Target: Cupin domain-containing protein, from Chloroflexota.

Target sequence: MVPKRSPAKRWCYSKDRAKRKEGESPMDPIRRRDAALATAMPWGRIQWLVTGEAQPGANVTFGFVEIEPGAKNPLMRHPNCDEVLYLLEGELDHSLEGKRYRLKPGDSIFIPRGARHDANNPGTVTARMVVAYDTGNRKIEILDGGAD

Starting binder sequence: VADDEFTEDERELLAILQAVVQAGVVIPSPDDDDDDETPEEAFKKYASVFEKAGLSEEEIERVQRRFQRNPKPTKEAIRRLIRLLYF

The predicted pose of the binder on its target:
């Protein structure tokens, strides 16, 4: 059973991001997930629901993530923010500073700023989760997961 | 479906970056560069990655022309777009 995944050809955080460069408050506080840009990746997809770019002045980032069965992310860290991941569906094998943690739906993991982490889906169904960061301008250091 | 938030240039760059990830090539960290990296140095770094990922010479030349036309904005756009691909 192979999941069907097409690369998303169109990406959009929010129409508000493109139209409000002047620091205006958003008129609509609701971010509808079905209207959020999905970045399709070989391992799954991400929809960024709140960012400092799309919601000027936001001090948080919030996203919805899907990881396909057997897929994984590269090892990385966020030097400027903490992260919380909350698992909604499926299962996750999450690393944090060299230790592995199995998550089931309803579990959360706290990832301190600067901590090395990755997320794998060891299960047979799509893993669905949300991620939150205490900055609107998340930085990323991709660590050499390909250790060459 | 919200499909008009990116400029055509940004959509092309994002598609290229997604193709790199699809090919299994790890993209350089957008945020571990020091402040002294020039746009020309950034292009050479990304061009090497694009070649490893199997992008055509034409695709790489289009990115080169964007760097030539708008050096610093192109560097920053690529970094911003890379952040969208990871969590």
């Amino acid at each position: 059973m192979v999941p069907k995944r097409s690369p998303a050809k169109r990406w959009c955080y929010s129409k508000d991001r493109a139209k409000r460069k002047e620091g205006e408050s958003p008129m609509d506080p609701i971010r509808r997930r079905d209207a959020a840009l999905a970045t399709a990746m070989p391992w799954g997809r991400i929809q960024w629901l709140v960012t400092g770019e799309a919601q000027p002045g936001a001090n948080v980032t919030f996203g919805f993530v899907e990881i396909e069965p057997g897929a994984k992310n590269p090892l990385m860290r966020h030097p400027n923010c903490d992260e919380v991941l909350y698992l909604l569906e499926g299962e996750l094998d999450h690393s944090l500073e060299g230790k592995r943690y199995r998550l089931k739906p309803g579990d959360s993991i706290f990832i301190p700023r600067g901590a090395r982490h990755d997320a794998n889906n060891p299960g047979t169904v799509t893993a669905r989760m949300v991620v939150a960061y205490d900055t609107g301008n998340r930085k990323i250091e991709i660590l050499d997961g390909g250790a060459d | 479906v919200a499909d008009d938030e990116f400029t055509e240039d940004e959509r092309e760059l994002l598609a290229i970056l997604q193709a790199v990830v699809q090919a299994g090539v790890v993209i350089p960290s957008p945020d571990d560069d020091d402040d002294d990296e020039t746009p020309e140095e950034a292009f050479k770094k990304y061009a090497s990655v694009f070649e490893k990922a199997g992008l055509s010479e034409e695709e790489i030349e289009r990115v080169q022309r964007r760097f030539q036309r708008n050096p610093k904005p192109t560097k920053e756009a690529i970094r911003r777009l890379i952040r969208l691909l990871y969590f």

Nobody has measured binding here: the structures and every effect described below are computed by a model that predicts structure.

## Variant 1: P30R/D32P/R83M

The starting design is the first incumbent. Two mutations fall in the loop after helix 1 (P30R, D32P) and one in helix 4 (R83M). How does the variant compare?

Result: It ranks far lower, and the incumbent stays. P30 packs against the target's I140 and I142, whereas R30 sits near the target's R77, a like charge. P32 loses D32's contact with E141, and neighbouring D31 loses its contacts with K139 and I140. M83 keeps the backbone H-bond to R138 and still packs on I140. Repulsion between R30 and R77 probably contributes, though the mutations are not separated.

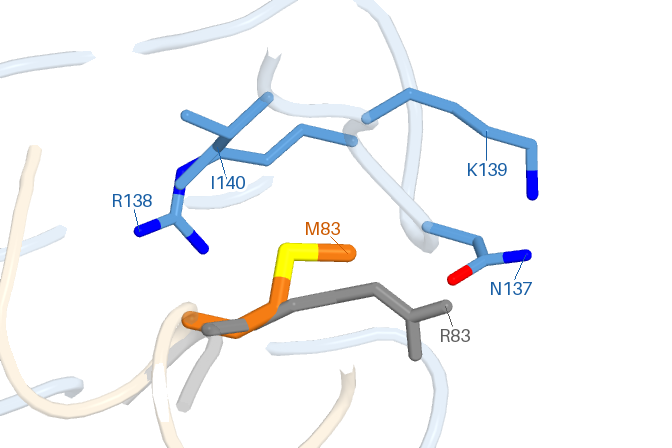
Close-up of R83M, with the old side chain gray, the new one orange, and target residues N137, R138, K139 and I140 blue. In every panel, a dashed line is a polar contact in that particular model; a bond that most other predictions lack is treated as absent in the text.

## Variant 2: Q18L/R83E/Y86W/F87D

Q18 lies in helix 1, R83 in helix 4, and Y86 and F87 in the C-terminal loop. What happens when all four change in the incumbent?

Result: The combination is predicted to be severely damaging, so it is dropped. In the incumbent, F87 fills a largely hydrophobic pocket formed by the target's W43, I46, W48, V65, I67 and A119, while Y86 packs on P74, M76 and I142. The model finds no reliable placement for the variant, so its new contacts cannot be read. A charged aspartate is likely a poor substitute for phenylalanine in that pocket.

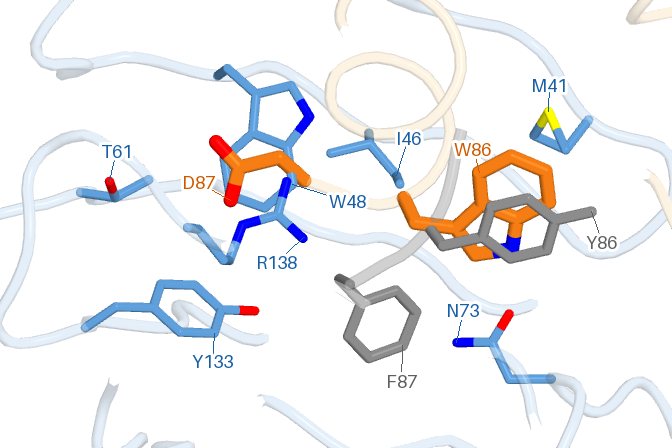
F87D and Y86W laid onto the earlier design's pose, near target residues M41, I46, W48, T61, N73, Y133 and R138.

## Variant 3: I27A/S29T/L84T

I27 and S29 are in the loop after helix 1; L84 is near the end of helix 4. Do smaller or more polar side chains at 27 and 84, with threonine at 29, suit the target?

Result: This variant is expected to reduce affinity, and the incumbent stands. L84 packs on the target's W48 and its backbone H-bonds to T39 and W48. T84 keeps only the W48 H-bond and packs on T39 instead. T29 moves its side-chain H-bond from the backbone of I142 to that of I140, and A27 still only grazes I142. Elsewhere, F6 loses L37 and P30 loses I140 and I142. Threonine, smaller and more polar than leucine, probably covers W48 less well.

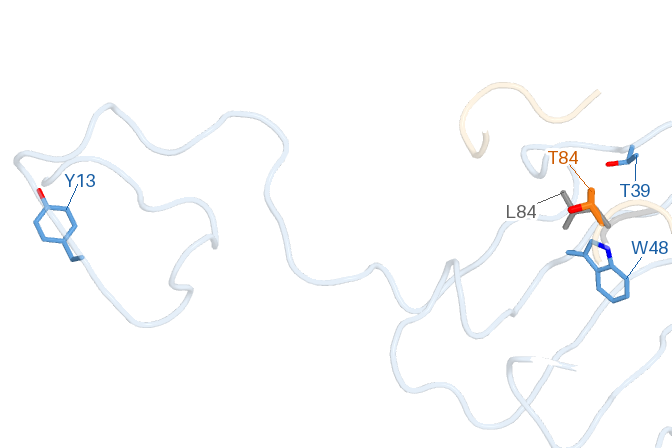
Close-up of L84T with target residues Y13, T39 and W48.

## Variant 4: Q18I/Q22I/L85W

Here two glutamines in helix 1 become isoleucine, and L85 in helix 4 becomes tryptophan. Is the exchange favorable?

Result: No; the modelled interface deteriorates and the mutations are not kept. The side chain of Q18 H-bonds to the backbone of the target's A40; I18 packs on W11 and C12 instead. I22 loses Q22's contact with P42. W85 does hold on to M41 and adds T39, but F6 and P30 lose their packing. Isoleucine's side chain cannot form the H-bond that Q18 makes, which may be part of the cost.

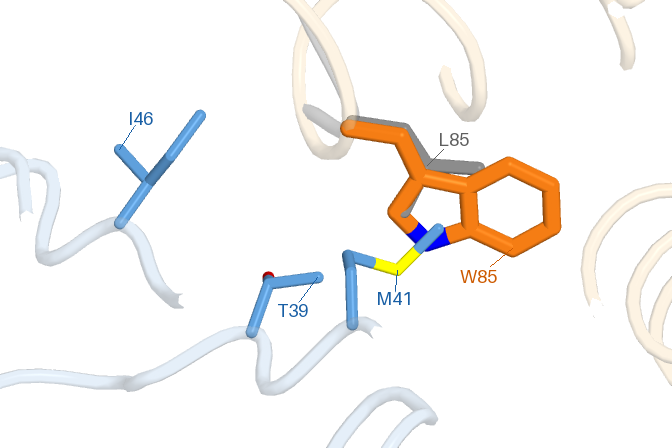
Close-up of L85W with target residues T39, M41 and I46.

## Variant 5: R80H/R83Q/L85Q

All three mutations lie in helix 4. Can neutral or weakly basic polar side chains replace two arginines and a leucine?

Result: The variant ranks far lower than the incumbent and is rejected. R80 forms a salt bridge with the target's E53, but H80 packs on Y13 instead. Q83 gains H-bonds to N137 and the backbone of R138, yet no longer packs on I140. Q85 stays against M41, while V21 leaves it. Losing the opposite-charge pairing with E53 is a likely contributor; the extra H-bonds at 83 do not make up the difference.

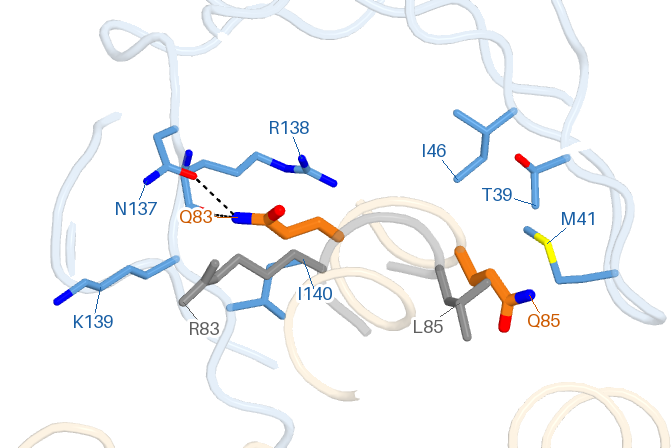
Close-up of R83Q and L85Q with target residues T39, M41, I46, N137, R138, K139 and I140.

## Variant 6: L14R/Y86L/F87H

L14 is in helix 1, without a steady target contact in the incumbent; Y86 and F87 are in the C-terminal loop. What does changing them together do?

Result: It is predicted to be strongly damaging, and the incumbent remains. No trustworthy arrangement emerges, so the fate of the old contacts is unknown. Those at stake are Y86's packing on the target's P74, M76 and I142, and F87's place in the hydrophobic pocket. Histidine is more polar than phenylalanine, so it probably suits that pocket less well.

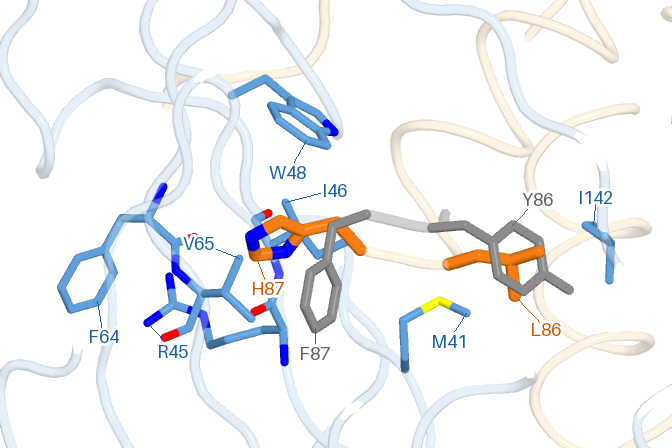
F87H and Y86L laid onto the earlier design's pose, near target residues M41, R45, I46, W48, F64, V65 and I142.

## Variant 7: R11N/Q22R/S29M

R11 and Q22 are in helix 1, S29 in the following loop. Does this mixture improve on the incumbent?

Result: It ranks lower, so nothing is carried forward. N11 has no steady target contact, just like R11, and R22 still packs on the target's P42. M29 packs on I140 but gives up S29's contact with E141 and its side-chain H-bond to the backbone of I142. The placement shifts, with F6 losing L37 and P30 losing I140 and I142. These contacts do not single out a cause.

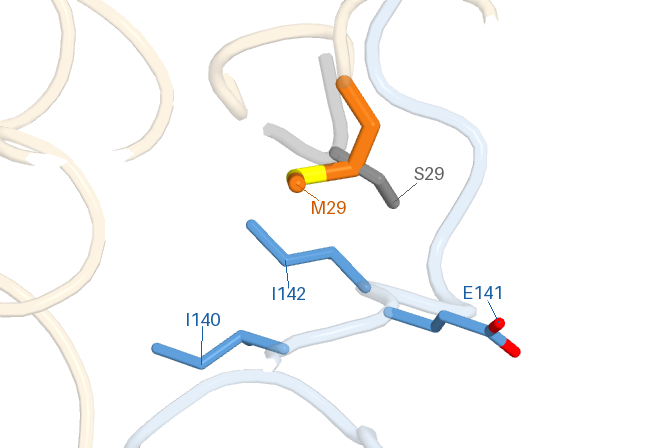
Close-up of S29M with target residues I140, E141 and I142.

## Variant 8: L14V/Q22F/F87M

Two helix 1 positions change, along with F87 in the C-terminal loop. Can methionine stand in for that phenylalanine in this setting?

Result: The set is predicted to be tolerated, ranking about level with the incumbent, which is retained. M87 packs only on the target's V65 and N73, giving up W43, I46, W48, I67 and A119. Its backbone keeps the H-bonds to H78 and Y133 and adds N73 and R138. F22 still packs on P42, and V14 has no steady contact. Methionine is also hydrophobic, which may explain why the pocket accepts it here.

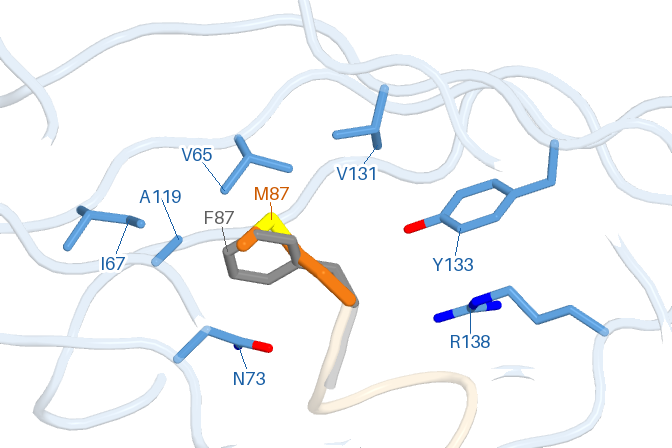
Close-up of F87M with target residues V65, I67, N73, A119, V131, Y133 and R138.

## Variant 9: Q22E/S29A/F87W

The same phenylalanine becomes tryptophan, alongside Q22E in helix 1 and S29A in the loop. Does a larger aromatic side chain help?

Result: Not in this combination: affinity is expected to fall, and the incumbent stays. W87 keeps nearly all of F87's packing, losing the target's A119, and retains both backbone H-bonds. E22 still meets P42, but A29 only grazes I140 and I142. P30 loses both isoleucines and D31 loses K139, while R83 gains a salt bridge with E53. The contacts leave the cause open.

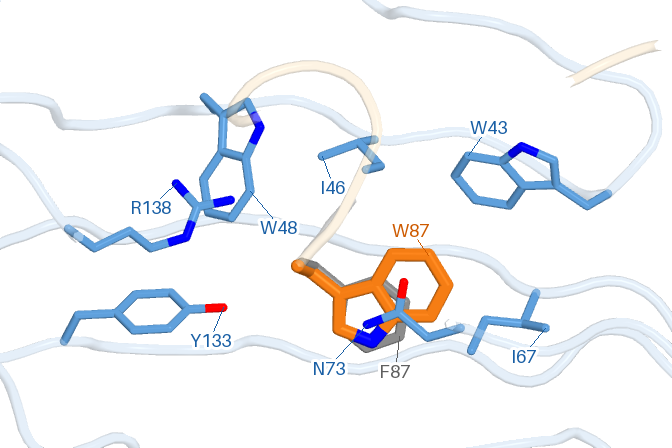
Close-up of F87W with target residues W43, I46, W48, I67, N73, Y133 and R138.

## Variant 10: R11E/V21I/Y86Q/F87M

Helix 1 changes at 11 and 21, and the C-terminal loop at 86 and 87. How does M87 fare with these different companions?

Result: The modelled interface is worse, and the incumbent is kept. Q86 still packs on the target's P74 and M76 and keeps its backbone H-bond to R138, but loses I142. M87 retains W43 and V65 from the pocket's packing, and I21 barely reaches P42 after losing M41. Glutamine is more polar than tyrosine and has no ring, so it is probably a weaker partner for I142.

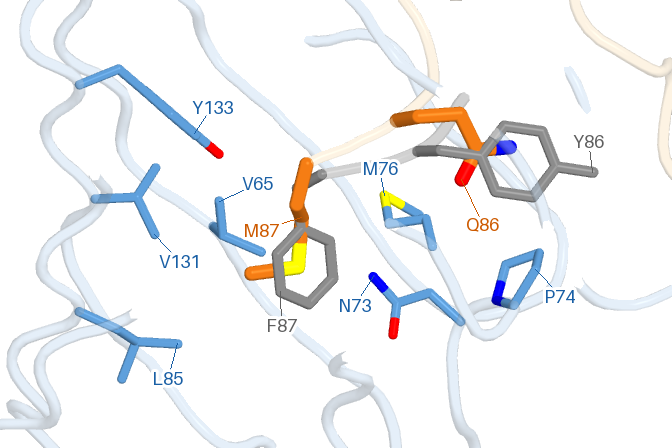
Close-up of F87M and Y86Q with target residues V65, N73, P74, M76, L85, V131 and Y133.

## Variant 11: Q22L/D32V/R80P/L84I

The mutations span helix 1, the loop after it, and helix 4, where R80 becomes proline. What is the predicted effect?

Result: A large loss, and the incumbent survives. The variant has no dependable modelled placement. At risk are R80's salt bridge with the target's E53, D32's contact with E141, Q22's with P42, and L84's with W48. Proline tends to disrupt a helix and carries no side-chain charge for E53, so R80P is a plausible contributor, though not an isolated one.

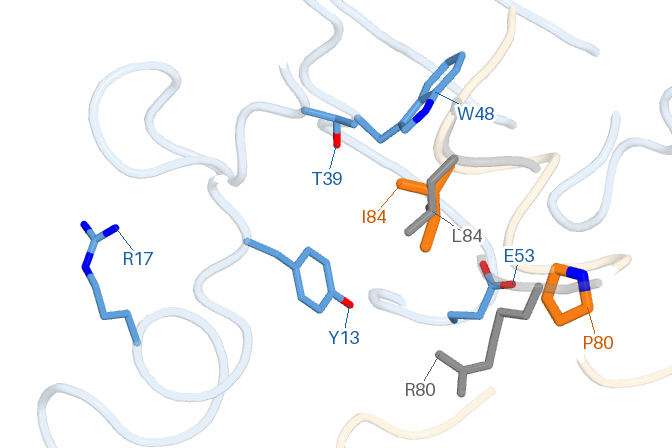
Close-up of L84I and R80P with target residues Y13, R17, T39, W48 and E53.

## Variant 12: D3F/S29N/L84R

D3 is in the N-terminal loop, S29 in the loop after helix 1, and L84 in helix 4. Is arginine at 84 an advantage in this company?

Result: The variant is predicted to be damaging and is not adopted. R84 still packs on the target's W48 and keeps the backbone H-bond there, but loses the one to T39. F3 brushes L37, and N29 makes only marginal contacts. F6, Q18 and Q22 lose theirs with L37, A40 and P42. E5 also comes close to E53, and repulsion between these two acids may add to the cost.

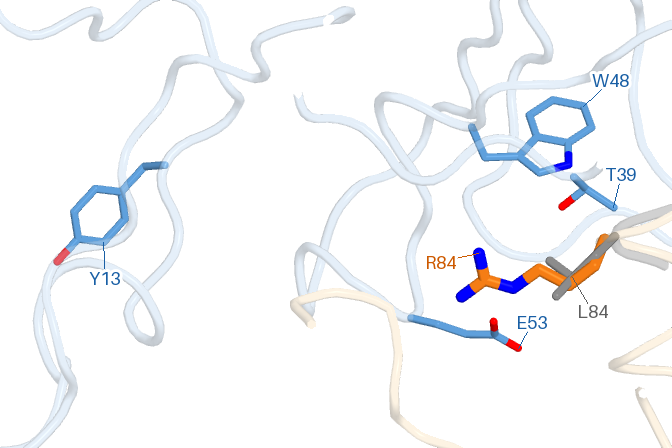
Close-up of L84R with target residues Y13, T39, W48 and E53.

## Variant 13: V1M/L14Y/V26N/L85F

The changes fall at the N-terminus, in helix 1, in the next loop and in helix 4. Does this set outrank the incumbent?

Result: Yes, it ranks higher and becomes the new incumbent, carrying all four mutations forward. F85 packs on the target's T39 as well as M41, and N26 packs on P74 and I142, where V26 only grazed I142. Y14 brushes L37 and T39; M1 makes no steady contact. Q22 takes over Q18's side-chain H-bond to the backbone of A40. F85's broader hydrophobic surface probably helps, but W85 reached the same two residues in a lower-ranked variant, so F85 cannot claim sole credit.

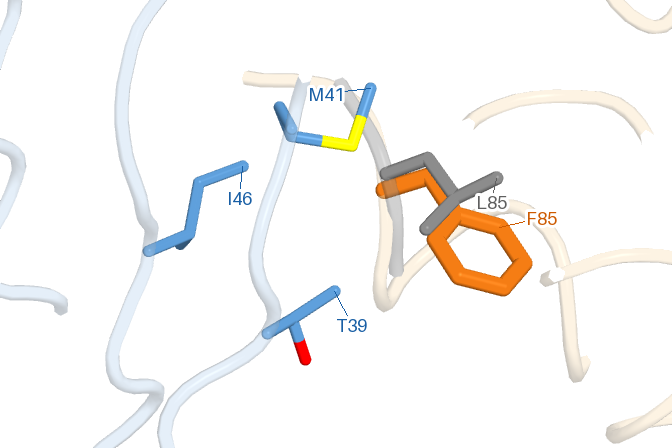
Close-up of L85F with target residues T39, M41 and I46.

## Variant 14: D3E/Q22K/R80Q/Y86V

Starting from the new incumbent, this variant changes the N-terminal loop, helices 1 and 4, and the C-terminal loop. What follows?

Result: Affinity is expected to drop sharply, so the incumbent is unchanged. Q80 loses R80's contact with the target's E53. K22 loses the H-bond to the backbone of A40, and V86 keeps P74 and M76 but not I140 or I142. E3, like D3, has no steady contact. Valine is smaller than tyrosine and lacks its ring, so it likely covers less of this hydrophobic patch.

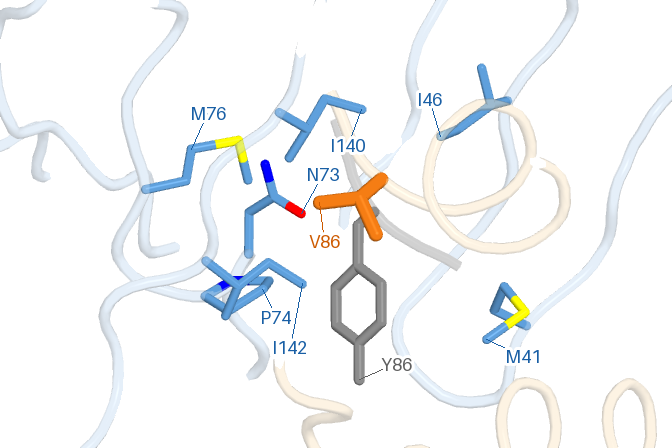
Close-up of Y86V with target residues M41, I46, N73, P74, M76, I140 and I142.

## Variant 15: D3G/V21M/G24L/R80Y

G24 is in the loop right after helix 1, and the other changes are at 3, 21 and 80. Does the added bulk at 24 pay off?

Result: Not overall; the variant ranks lower and the incumbent holds. L24 does gain packing on the target's P42 and W43, plus a backbone H-bond with A147. But M21 loosens its hold on M41, N26 loses P74, and Y86 loses I140. Y80 still packs on E53, yet tyrosine lacks arginine's positive charge, a likely disadvantage beside that acid.

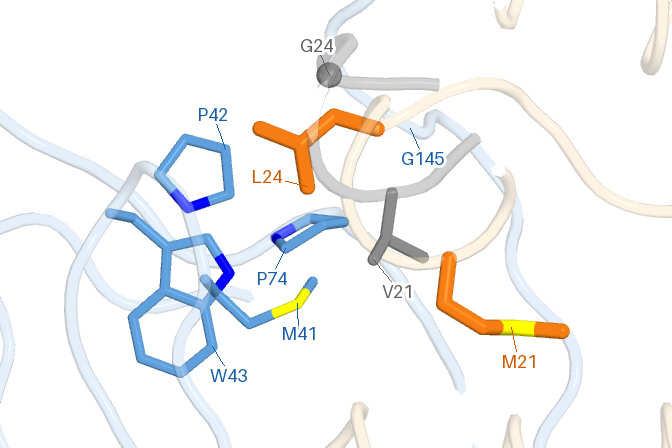
G24L and V21M, with the old binder laid onto the new pose, near target residues M41, P42, W43, P74 and G145.

## Variant 16: R80W/L84F/F85L

All three mutations are in helix 4, and F85L restores the starting residue. Is the rearranged trio better?

Result: It is predicted to be highly damaging, and the incumbent, with F85, stays. W80 packs on the target's Y13, R17 and E53. F84 packs on L37 and W48 but loses L84's backbone H-bond to W48, while L85 keeps M41 and loses T39. More packing at 80 and 84 thus accompanies a poorer ranking. Neutral tryptophan cannot form a salt bridge with E53, one possible reason.

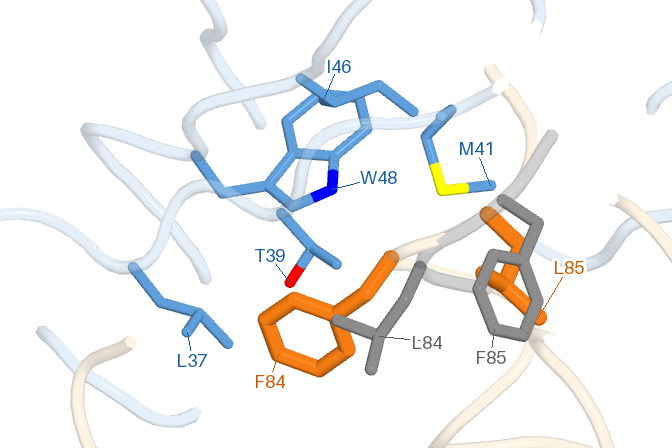
Close-up of L84F and F85L with target residues L37, T39, M41, I46 and W48.

## Variant 17: D3N/S29P/L84Y

The mutations sit in the N-terminal loop, the loop after helix 1, and helix 4. How does tyrosine at 84 fare alongside N3 and P29?

Result: The modelled interface improves, and all three mutations join the incumbent. Y84 packs on the target's L37 and W48 and keeps the backbone H-bond to W48. Y14 now packs on L37 and T39 and H-bonds to T39. N3 only brushes L37, and P29 loses S29's side-chain H-bond to the backbone of I140. Tyrosine's larger aromatic side chain probably helps cover L37 and W48, but its share of the gain is not isolated.

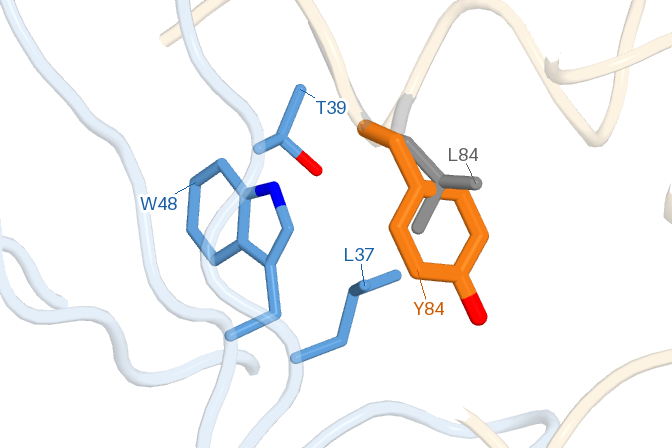
Close-up of L84Y with target residues L37, T39 and W48.

## Variant 18: Q22N/R80E/I82H

Q22 is in helix 1; R80 and I82 are in helix 4. What is the consequence of reversing the charge at 80 along with the other two changes?

Result: The variant ranks far lower and is discarded. No firm placement is predicted. In the incumbent, R80 forms a salt bridge with the target's E53, I82 packs on I140, and Q22 H-bonds to the backbone of A40 and packs on M41. E80 would bring a negative charge towards E53, so repulsion is a likely part of the problem.

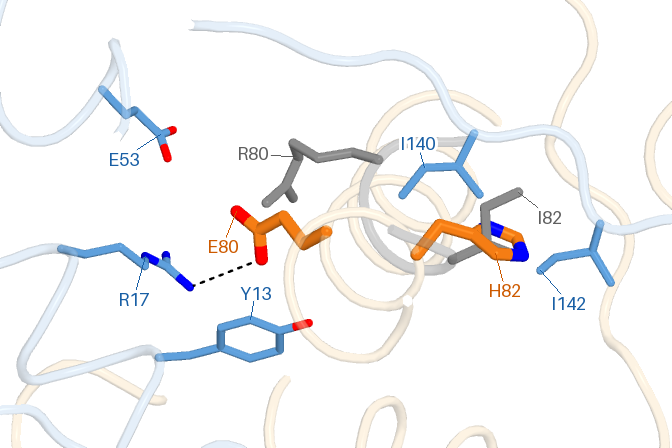
Close-up of R80E and I82H with target residues Y13, R17, E53, I140 and I142.

## What the target wants

The overall best is the incumbent formed by D3N/S29P/L84Y on top of V1M/L14Y/V26N/L85F. It is predicted to be far better than the starting design.

Final binder sequence: MANDEFTEDERELYAILQAVVQAGVNIPPPDDDDDDETPEEAFKKYASVFEKAGLSEEEIERVQRRFQRNPKPTKEAIRRLIRYFYF

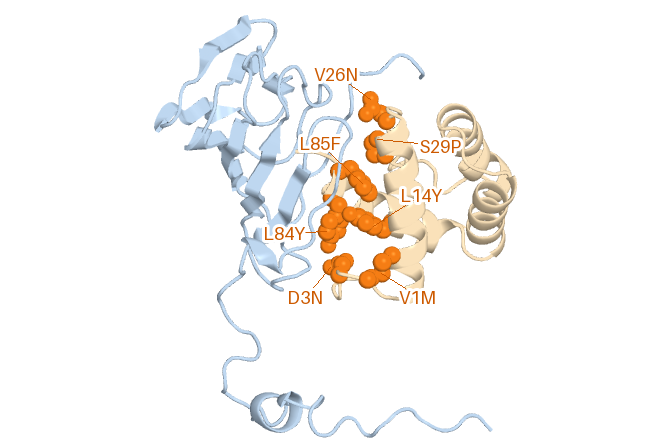
The whole final complex, target pale blue and binder pale orange, with side chains that differ from the start as orange spheres.

The predictions favor a hydrophobic anchor at 87 for the pocket around the target's W43, I46, W48 and V65. Phenylalanine is the safest choice: methionine holds level once but ranks lower with other companions, and the variants with aspartate or histidine fall far behind. At 86, tyrosine suits P74, M76, I140 and I142; every variant replacing it ranks lower.

In helix 4, arginine at 80 fits the acidic E53, and all its replacements appear in lower-ranked variants. Arginine at 83 likewise looks worth keeping, for E53, N137 and the R138 backbone. Tyrosine at 84 and phenylalanine at 85 cover L37, W48, T39 and M41 in the best design, though neither is proven alone. Isoleucine at 82 meets I140.

In helix 1, tyrosine at 14 and glutamines at 18 and 22 serve L37, T39 and the A40 backbone. In the next loop, asparagine at 26 reaches P74 and I142. Proline is the only replacement at 29 found in a higher-ranked variant, for reasons its contacts do not reveal.

What to avoid, on these predictions, is an acid at 80 or 87, proline within helix 4, and positive charge at 30 near R77. Added packing alone is no guarantee: tryptophan at 80 and leucine at 24 both gain contacts in variants that rank lower. Since most mutations were modelled in groups, these remain preferences, not proofs.